The target was an ABM domain-containing protein from bacteria. Its binding site combined a helical stretch with a neighboring beta strand, and the binder was a nanobody (VHH), numbered sequentially here rather than by an antibody scheme.

Target sequence: MSIGRVTVLEFQSPEDVDAAEAYYEKIRDQAFPTLELVLNIRTGPTSLMSIATYPSYDAAARNLPARQVFQKEVRARVTDTFYHEGDITYFFQNAVPVVEKERQP

Starting nanobody: QVQLVETGGGLVQAGGSLRLSCAASGNISRIHMMGWFRQAPGKQRELVAAIYHSGSIYYADSVKGRFTISRDNTKGSVYLQMNSLKPEDTAVYYCAAEAYEGSNQLTEYWGRGTQVTVSS

The predicted pose of the binder on its target:
């Protein structure tokens, strides 16, 4: 059963949120190979909530060393942190929205 | 605040055994997970074994059947019994824990590591 990891970060500035997300995108596939899905929600100008899913608690735990590296890299940008994880007991996603066939030419 | 302290590392011949212990320097309540990671020279730190609050246990494939993780519920200590040691088990072994503090803040704790060296 998949599990969810909740991360809430408060940043020094809105630009720091952008920088942290850009860094995450850069390293995501290498650092977090067991990741299934991640959603980032900007809950305020300097506030970010991230929800990441993994197949199991051990799959998430295998990434703990890489998560520690990420946390150190963004530490200067962050003023407060909150982490939590637990079972995903409900999940629903509608059909994938119509894919734009005429993407920017 | 709370620190994890590993003991029991050392030098041992292939086929031998070692028992690692990990104790917290203070009180850790609401432990979600305790476990062991290891890092060999030039390699990334990897999860070896973990015990979760539920009682569920994980072992890496490379150590299944040879290593046994256990927990002393009274003291909050975790142990790793390592049998049939191989040279490839040579690494620094780190104790790690995740525990909920305050208003459900999941906090990570790491030890400084203990060297395990398995000679052939």
């Amino acid at each position: 059963m998949s599990i969810g990891r909740v991360t809430v970060l408060e940043f020094q500035s809105p630009e720091d949120v952008d920088a942290a997300e850009a860094y995450y995108e850069k390293i995501r596939d290498q650092a977090f190979p067991t990741l299934e899905l991640v959603l980032n929600i900007r809950t305020g100008p300097t506030s970010l909530m991230s929800i990441a899913t993994y197949p199991s608690y051990d799959a998430a735990a295998r990434n703990l060393p890489a998560r520690q590296v990420f946390q150190k890299e963004v530490r200067a940008r962050v003023t407060d942190t909150f982490y939590h994880e637990g079972d995903i007991t409900y999940f629903f996603q509608n059909a994938v929205p119509v894919v734009e066939k005429e993407r920017q030419p | 605040q709370v620190q994890l302290v590993e003991t029991g590392g050392g030098l041992v011949q292939a086929g031998g055994s070692l028992r690692l212990s990990c104790a917290a320097s203070g009180n850790i309540s609401r432990i979600h997970m305790m476990g062991w990671f290891r890092q060999a020279p030039g390699k990334q730190r990897e999860l070896v074994a973990a015990i979760y609050h539920s009682g569920s246990i994980y072992y890496a494939d490379s150590v299944k059947g040879r290593f046994t993780i256990s927990r002393d519920n009274t003291k909050g200590s975790v142990y790793l019994q390592m049998n049939s040691l191989k040279p490839e088990d040579t690494a620094v072994y780190y104790c790690a824990a995740e525990a909920y503090e305050g208003s459900n803040q999941l906090t990570e704790y790491w030890g400084r590591g203990t060297q395990v060296t398995v000679s052939s």

Structures and outcomes alike were computed, not measured, with each effect judged by comparing predicted interfaces. Every variant was built on the baseline, the best design up to that point. Initially, the nanobody's framework and CDR2 covered the target's helical face around Tyr57, Asp58 and Leu64, while CDR3 followed the target strand from Thr81 to Glu85.

## Variant 1: positions 100, 104 and 108

With p.Tyr100Val, p.Asn104Arg and p.Glu108Asp, the design scored far below the baseline. These CDR3 positions had supplied packing and hydrogen bonds at target His84 and Glu85, plus a salt bridge from Glu108 to target Arg5. No reliable pose emerged, so the responsible swap could not be identified.

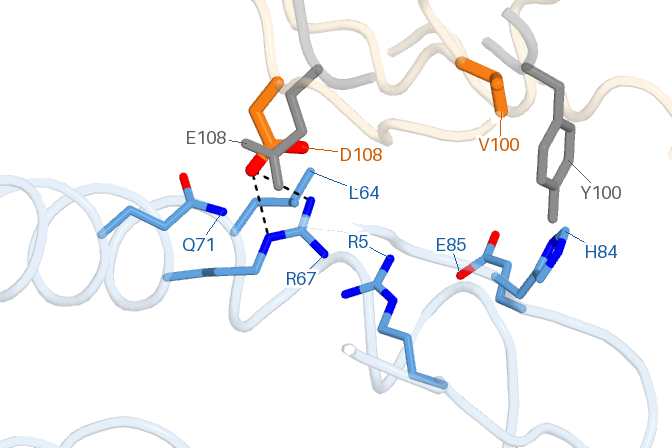
Swaps p.Glu108Asp and p.Tyr100Val near target Arg5, Leu64, His84 and Glu85, with old side chains gray, new ones orange and target residues blue. The close-ups each come from a single predicted structure, whose polar contacts are dashed; the text counts only contacts that most of the models share.

## Variant 2: positions 33, 58 and 106

Combining p.Met33Ser, p.Tyr58Met and p.Leu106Val was predicted to be highly damaging. Met33 had only grazed the target, but Tyr58 had rested on target Asp58, and Leu106 had paired its backbone with target Tyr83 while covering Tyr83 to Glu85. Reduced packing may have mattered, though the complex was too uncertain to tell.

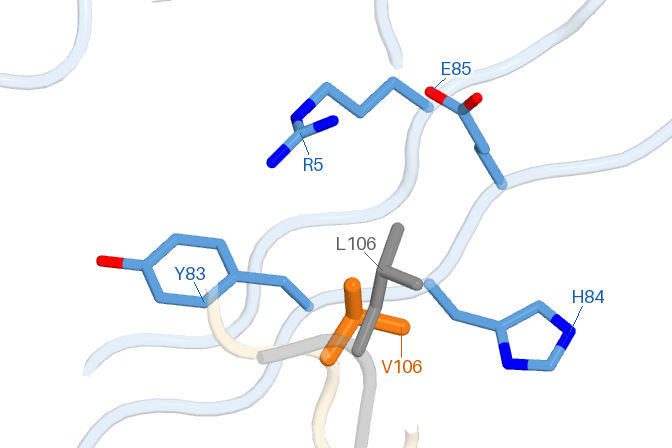
Swap p.Leu106Val, overlaid on the baseline pose, beside target Tyr83, His84 and Glu85.

## Variant 3: positions 32, 98 and 108

The set p.His32Tyr, p.Glu98Leu and p.Glu108Asp was predicted to be tolerated, with little change, and was not retained. In CDR1, Tyr32 reproduced histidine's contacts with target Tyr57 and Glu85. Leu98 gave up a salt bridge to target Arg5 but removed an acid from beside target Glu85, while Asp108 traded target Arg5 and Leu64 for Arg67. Gains and losses may have cancelled.

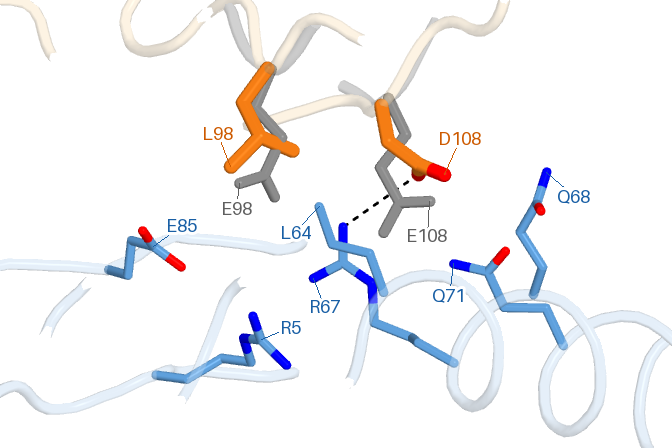
Swaps p.Glu108Asp and p.Glu98Leu among target Arg5, Leu64, Arg67 and Glu85.

## Variant 4: positions 32, 52 and 104

Together, p.His32Tyr, p.Tyr52Trp and p.Asn104His scored far above the baseline, and all were carried forward. In CDR2, Tyr52 had packed against target Tyr57 and hydrogen-bonded to the backbone there and at Asp58. Tryptophan dropped those bonds but spread across Tyr57, Asp58 and Ala61, plausibly a better use of this surface. Tyr32 kept the hydrogen bond to target Glu85, and His104 exchanged a backbone bond to target His84 for packing on Phe82. The gain came despite Glu108 losing its salt bridge, and belonged to the trio.

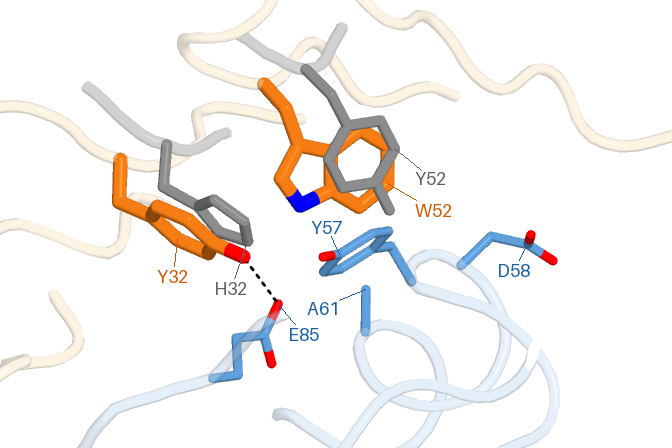
Swaps p.Tyr52Trp and p.His32Tyr with target Tyr57, Asp58, Ala61 and Glu85.

## Variant 5: positions 32 and 98

The pair p.Tyr32Trp and p.Glu98Arg was computed to be strongly unfavorable, and gave no trustworthy pose. Tryptophan lacked the hydroxyl with which Tyr32 could bond to target Glu85. Arginine might have complemented that acid, but it also put positive charge where Glu98 had paired with target Arg5.

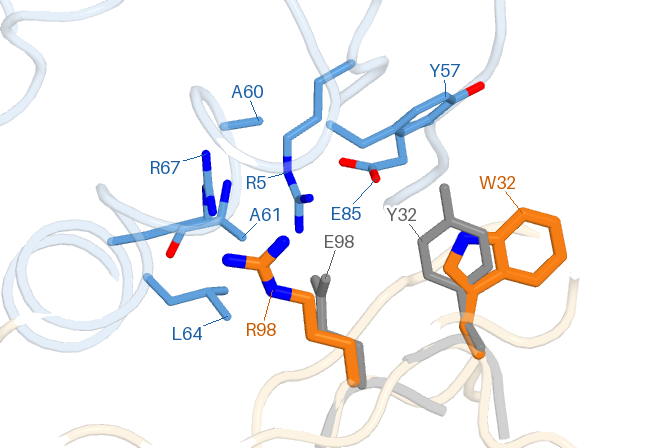
Swaps p.Tyr32Trp and p.Glu98Arg, overlaid on the baseline pose, near target Arg5, Tyr57 and Glu85.

## Variant 6: positions 105 and 108

Introducing p.Gln105Ile and p.Glu108Trp left the design scoring far below the baseline. Isoleucine could not offer glutamine's side-chain hydrogen bonding near target Thr81, and tryptophan added considerable bulk where Glu108 had met target Leu64. Without a dependable structure, both explanations remained guesses.

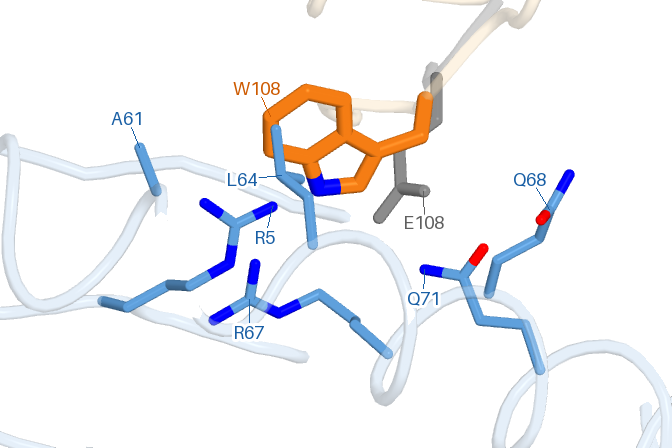
Swap p.Glu108Trp, overlaid on the baseline pose, near target Leu64, Arg67 and Gln68.

## Variant 7: positions 33, 106 and 108

Swaps p.Met33Ile, p.Leu106Tyr and p.Glu108Val were predicted to be severely damaging. Met33 had brushed target Leu64, Glu108 had leaned on it, and Leu106 had lain against target Tyr83 and His84. The placement became uncertain, perhaps because a ring and two beta-branched side chains fitted poorly where more flexible ones had been.

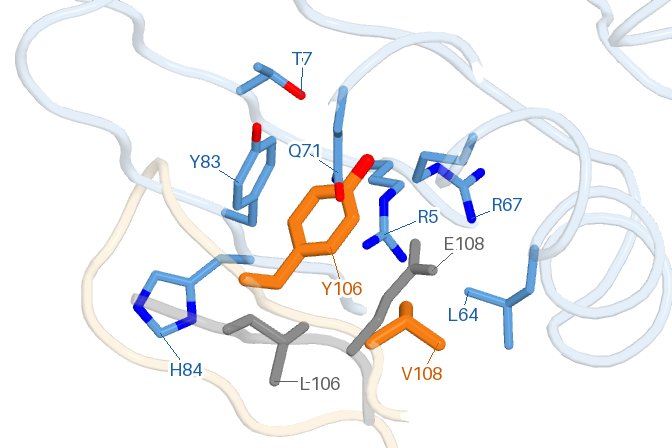
Swaps p.Leu106Tyr and p.Glu108Val, overlaid on the baseline pose, near target Leu64, Tyr83 and His84.

## Variant 8: positions 56 and 105

The pair p.Ser56Thr and p.Gln105Ser was computed to be favorable and joined the baseline. Gln105 had hydrogen-bonded to target Thr81. Serine instead sat against target Phe82 and bonded to the Tyr83 backbone, while His104 relinquished its Phe82 packing. A short polar side chain may have suited the strand edge better. Position 56 made no steady contact either way, although an indirect contribution remained possible.

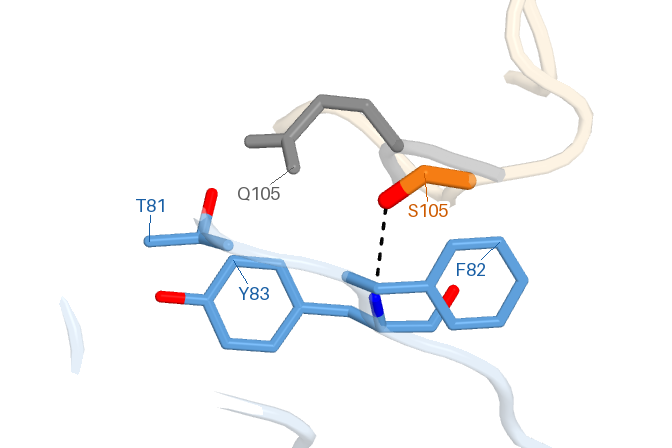
Swap p.Gln105Ser alongside target Thr81, Phe82 and Tyr83.

## Variant 9: positions 54 and 106

With p.Ser54Asp and p.Leu106Phe, the design scored below the baseline. Phe106 preserved the backbone bond to target Tyr83 and extended its packing to Glu85, and Glu108 regained target Arg5. Asp54, like serine, made no lasting contact, while framework Leu47 lost target Asp58. These contacts did not clearly explain the decline.

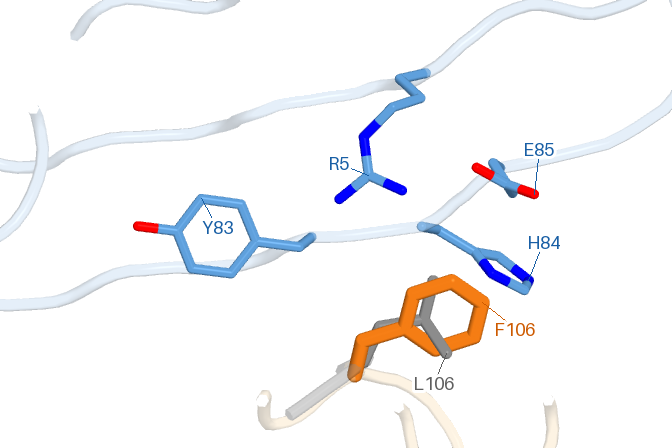
Swap p.Leu106Phe beside target Tyr83, His84 and Glu85.

## Variant 10: positions 104, 105 and 106

Changing consecutive residues through p.His104Phe, p.Ser105Met and p.Leu106Trp was computed to be very unfavorable. His104 had been peripheral, but Ser105 and Leu106 had both hydrogen-bonded to the target Tyr83 backbone. Larger hydrophobic side chains may have crowded that pairing, though no convincing pose was available to check.

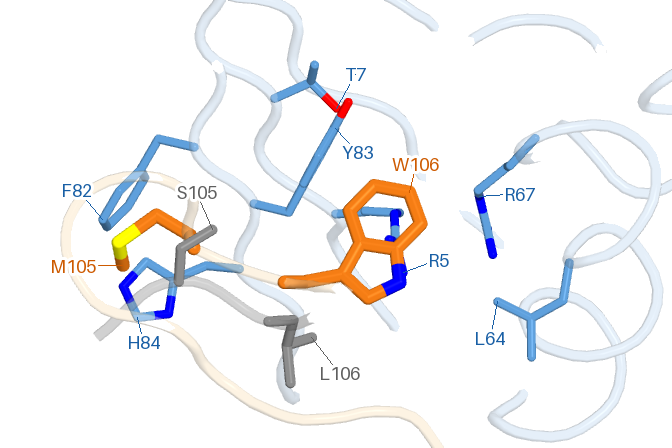
Swaps p.Leu106Trp and p.Ser105Met, overlaid on the baseline pose, near target Phe82, Tyr83 and His84.

## Variant 11: positions 32, 58 and 106

The combination p.Tyr32Val, p.Tyr58Asn and p.Leu106Tyr scored far below the baseline, with no well-defined complex. It removed the rings that had met target Glu85 and Asp58 and enlarged the residue facing target Tyr83. Since every CDR was altered, the loss could not be localized.

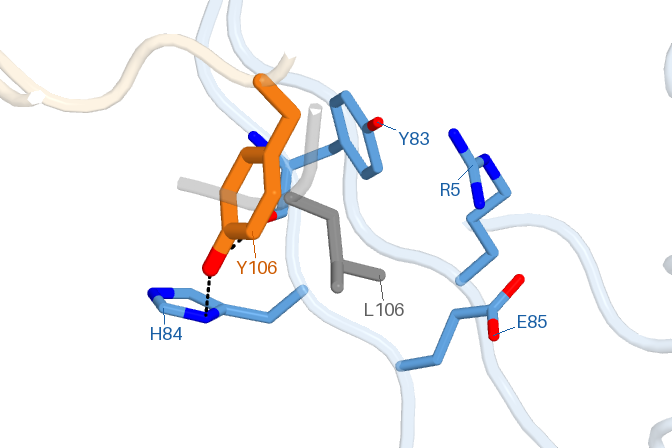
Swap p.Leu106Tyr near target Arg5, Tyr83, His84 and Glu85.

## Variant 12: positions 52 and 108

Pairing p.Trp52Tyr with p.Glu108Asp was predicted to be highly damaging. Tyr52 recovered its backbone hydrogen bonds but packed only against target Tyr57, giving up coverage of Asp58 and Ala61. Asp108 kept target Leu64, and both it and Glu98 formed salt bridges with target Arg67. The added polar contacts apparently could not replace tryptophan's broad surface, although the swaps were not separated.

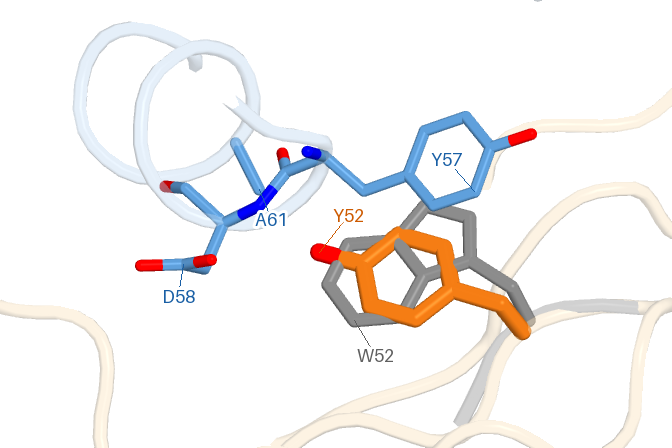
Swap p.Trp52Tyr against target Tyr57, Asp58 and Ala61.

## Variant 13: positions 56 and 106

Swaps p.Thr56Gly and p.Leu106Lys were computed to be strongly unfavorable, leaving the pose unresolved. Thr56 had made no steady contact, though glycine could have loosened CDR2. Lysine put a charge where leucine had packed against target Tyr83 and His84, probably a poor match for that patch.

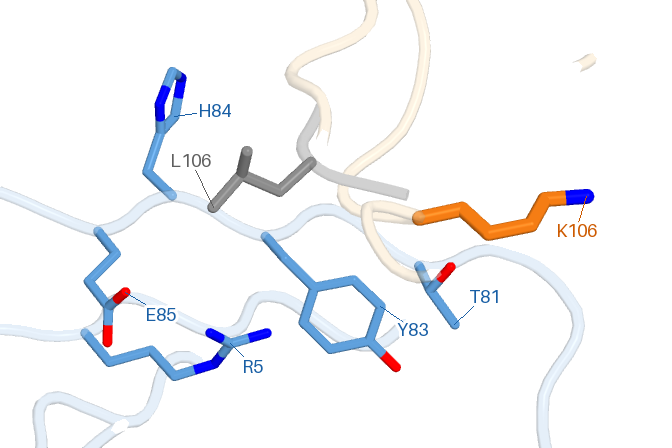
Swap p.Leu106Lys, overlaid on the baseline pose, near target Arg5, Tyr83, His84 and Glu85.

## Variant 14: positions 32, 56 and 58

A design carrying p.Tyr32Arg, p.Thr56Leu and p.Tyr58Ala scored far below the baseline. Arg32 replaced tyrosine's packing and hydrogen bond at target Glu85 with a salt bridge, Leu56 reached target Tyr57, and Ala58 still touched target Asp58. However, Leu47 lost target Asp58 and Ala61. Removing the aromatic rings may have cost more than the new contacts supplied.

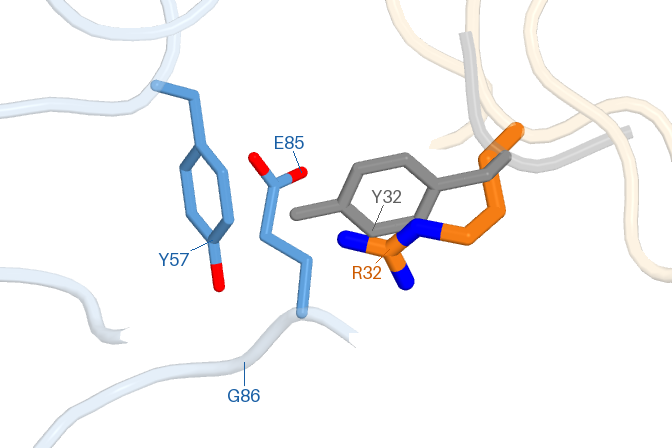
Swap p.Tyr32Arg near target Tyr57, Glu85 and Gly86.

## Variant 15: positions 54 and 98

Together, p.Ser54Asn and p.Glu98Leu were predicted to be advantageous, and both entered the baseline. Asn54 hydrogen-bonded to target Tyr57, where serine had made no steady contact. Leu98 surrendered the salt bridge to target Arg5, but packed between target Leu64 and Tyr83 and removed the like charge beside Glu85. Leucine had also appeared in the neutral variant 3, so its benefit may have depended on its companions.

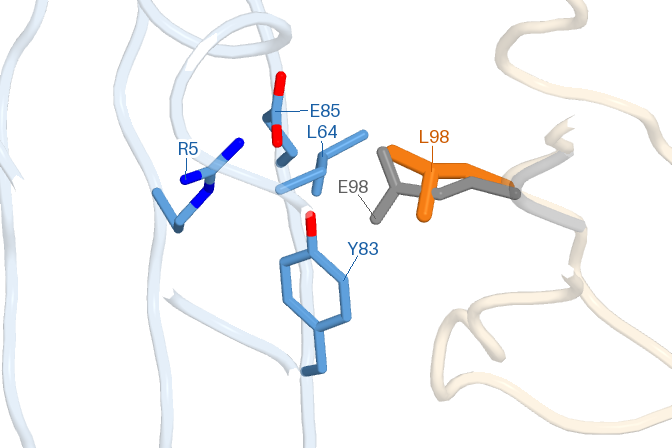
Swap p.Glu98Leu among target Arg5, Leu64, Tyr83 and Glu85.

## Variant 16: positions 52 and 108

On this baseline, p.Trp52Tyr with p.Glu108Asp was computed to be unfavorable. Coverage from position 52 again shrank to target Tyr57. Glu108 had by now been contacting target Leu64 and forming a salt bridge with Arg67, whereas the shorter aspartate only skimmed Gln68. Extra framework packing from Leu47 and Trp110 apparently did not compensate.

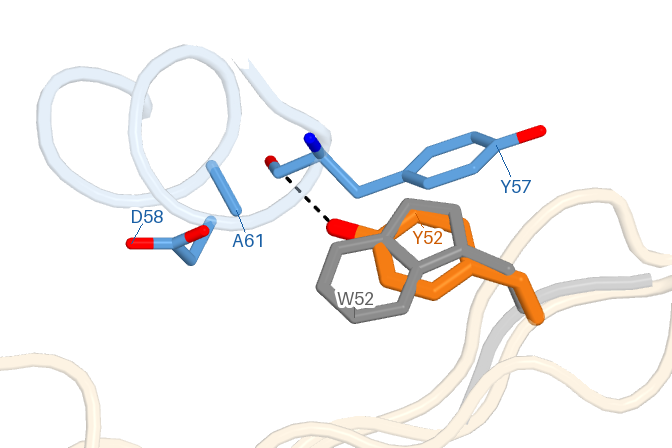
Swap p.Trp52Tyr beside target Tyr57, Asp58 and Ala61.

## Variant 17: positions 56 and 106

The swaps p.Thr56Val and p.Leu106Ile were predicted to be tolerated, scoring level with the baseline, which stayed unchanged. Val56 rested on target Tyr57, as threonine had come to do. Ile106 preserved leucine's backbone bond and its packing along target Tyr83 to Glu85. Similar size probably explained how easily both were accommodated.

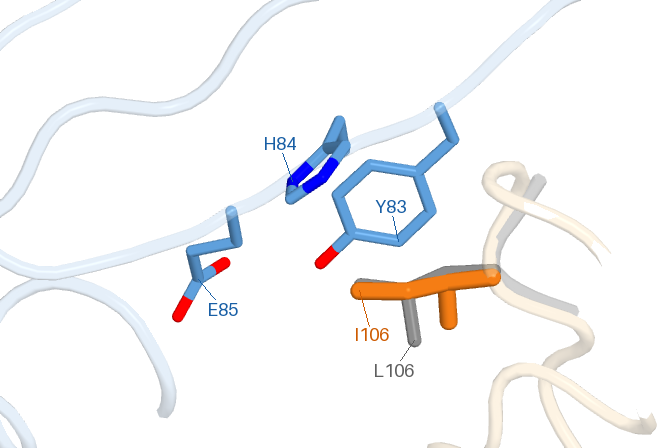
Swap p.Leu106Ile along target Tyr83, His84 and Glu85.

## Variant 18: positions 32, 56 and 108

With p.Tyr32Pro, p.Thr56Ile and p.Glu108Gly, the design scored far below the baseline. Ile56 maintained contact with target Tyr57, but Pro32 lost target Glu85, and Gly108 lost target Leu64 and Arg67. The Asn54 hydrogen bond and Leu98's contact with target Tyr83 also disappeared, suggesting that the disturbance spread to neighboring residues.

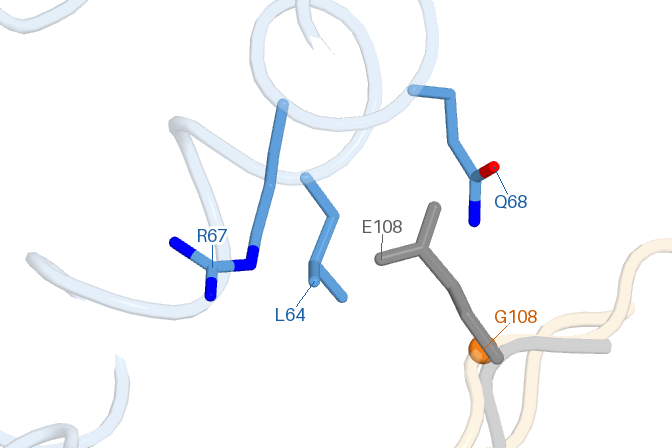
Swap p.Glu108Gly near target Leu64, Arg67 and Gln68.

## Variant 19: positions 54, 58 and 106

The set p.Asn54Tyr, p.Tyr58Leu and p.Leu106Pro was predicted to be severely damaging and yielded no credible pose. It replaced residues that had contacted target Tyr57, Asp58 and Tyr83. Proline lacks an amide hydrogen and restricts the backbone, so it could well have disrupted pairing with the target strand.

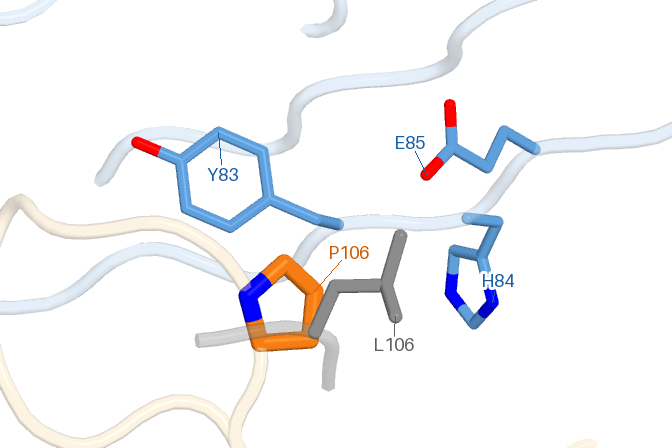
Swap p.Leu106Pro beside target Tyr83, His84 and Glu85.

## The resulting design

Variant 15 was the best overall, scoring far above the start with a confidently predicted interface. It carried p.His32Tyr, p.Tyr52Trp, p.Ser54Asn, p.Ser56Thr, p.Glu98Leu, p.Asn104His and p.Gln105Ser.

Final nanobody: QVQLVETGGGLVQAGGSLRLSCAASGNISRIYMMGWFRQAPGKQRELVAAIWHNGTIYYADSVKGRFTISRDNTKGSVYLQMNSLKPEDTAVYYCAALAYEGSHSLTEYWGRGTQVTVSS

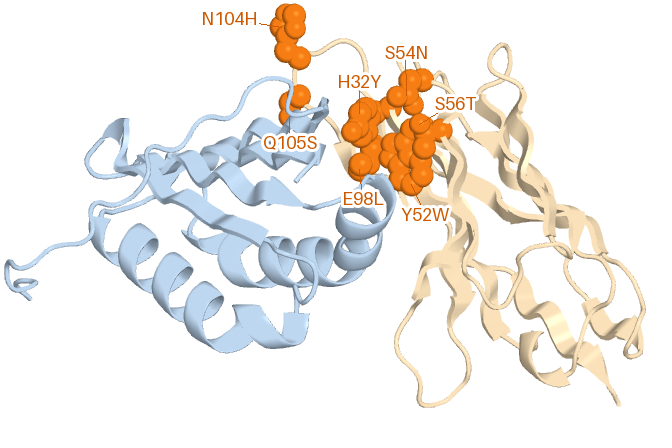
The whole final complex, with the target pale blue, the binder pale orange and side chains that differ from the start as orange spheres.

On the target's helical face, the predictions favored broad packing: Trp52 across target Tyr57, Asp58 and Ala61, Tyr58 on target Asp58, and Asn54 hydrogen-bonding to target Tyr57. Framework Phe37, Arg45, Leu47 and Trp110, never varied, covered the stretch from target Asp58 to Pro65.

Along the target strand, they favored a small polar residue at binder position 105 and leucine or isoleucine at 106, both bonding to the target Tyr83 backbone, with Tyr100 at target His84 and Tyr32 at target Glu85. Between helix and strand, they favored hydrophobic Leu98 and a glutamate at 108 able to reach target Leu64 and Arg67.

Because swaps always came in groups, the cautions applied to combinations. The predictions disfavored designs that shrank Trp52, removed the tyrosine ring at 32 or 58, or put valine, an aromatic, lysine or proline at 106, and new salt bridges did not rescue designs that gave up aromatic packing.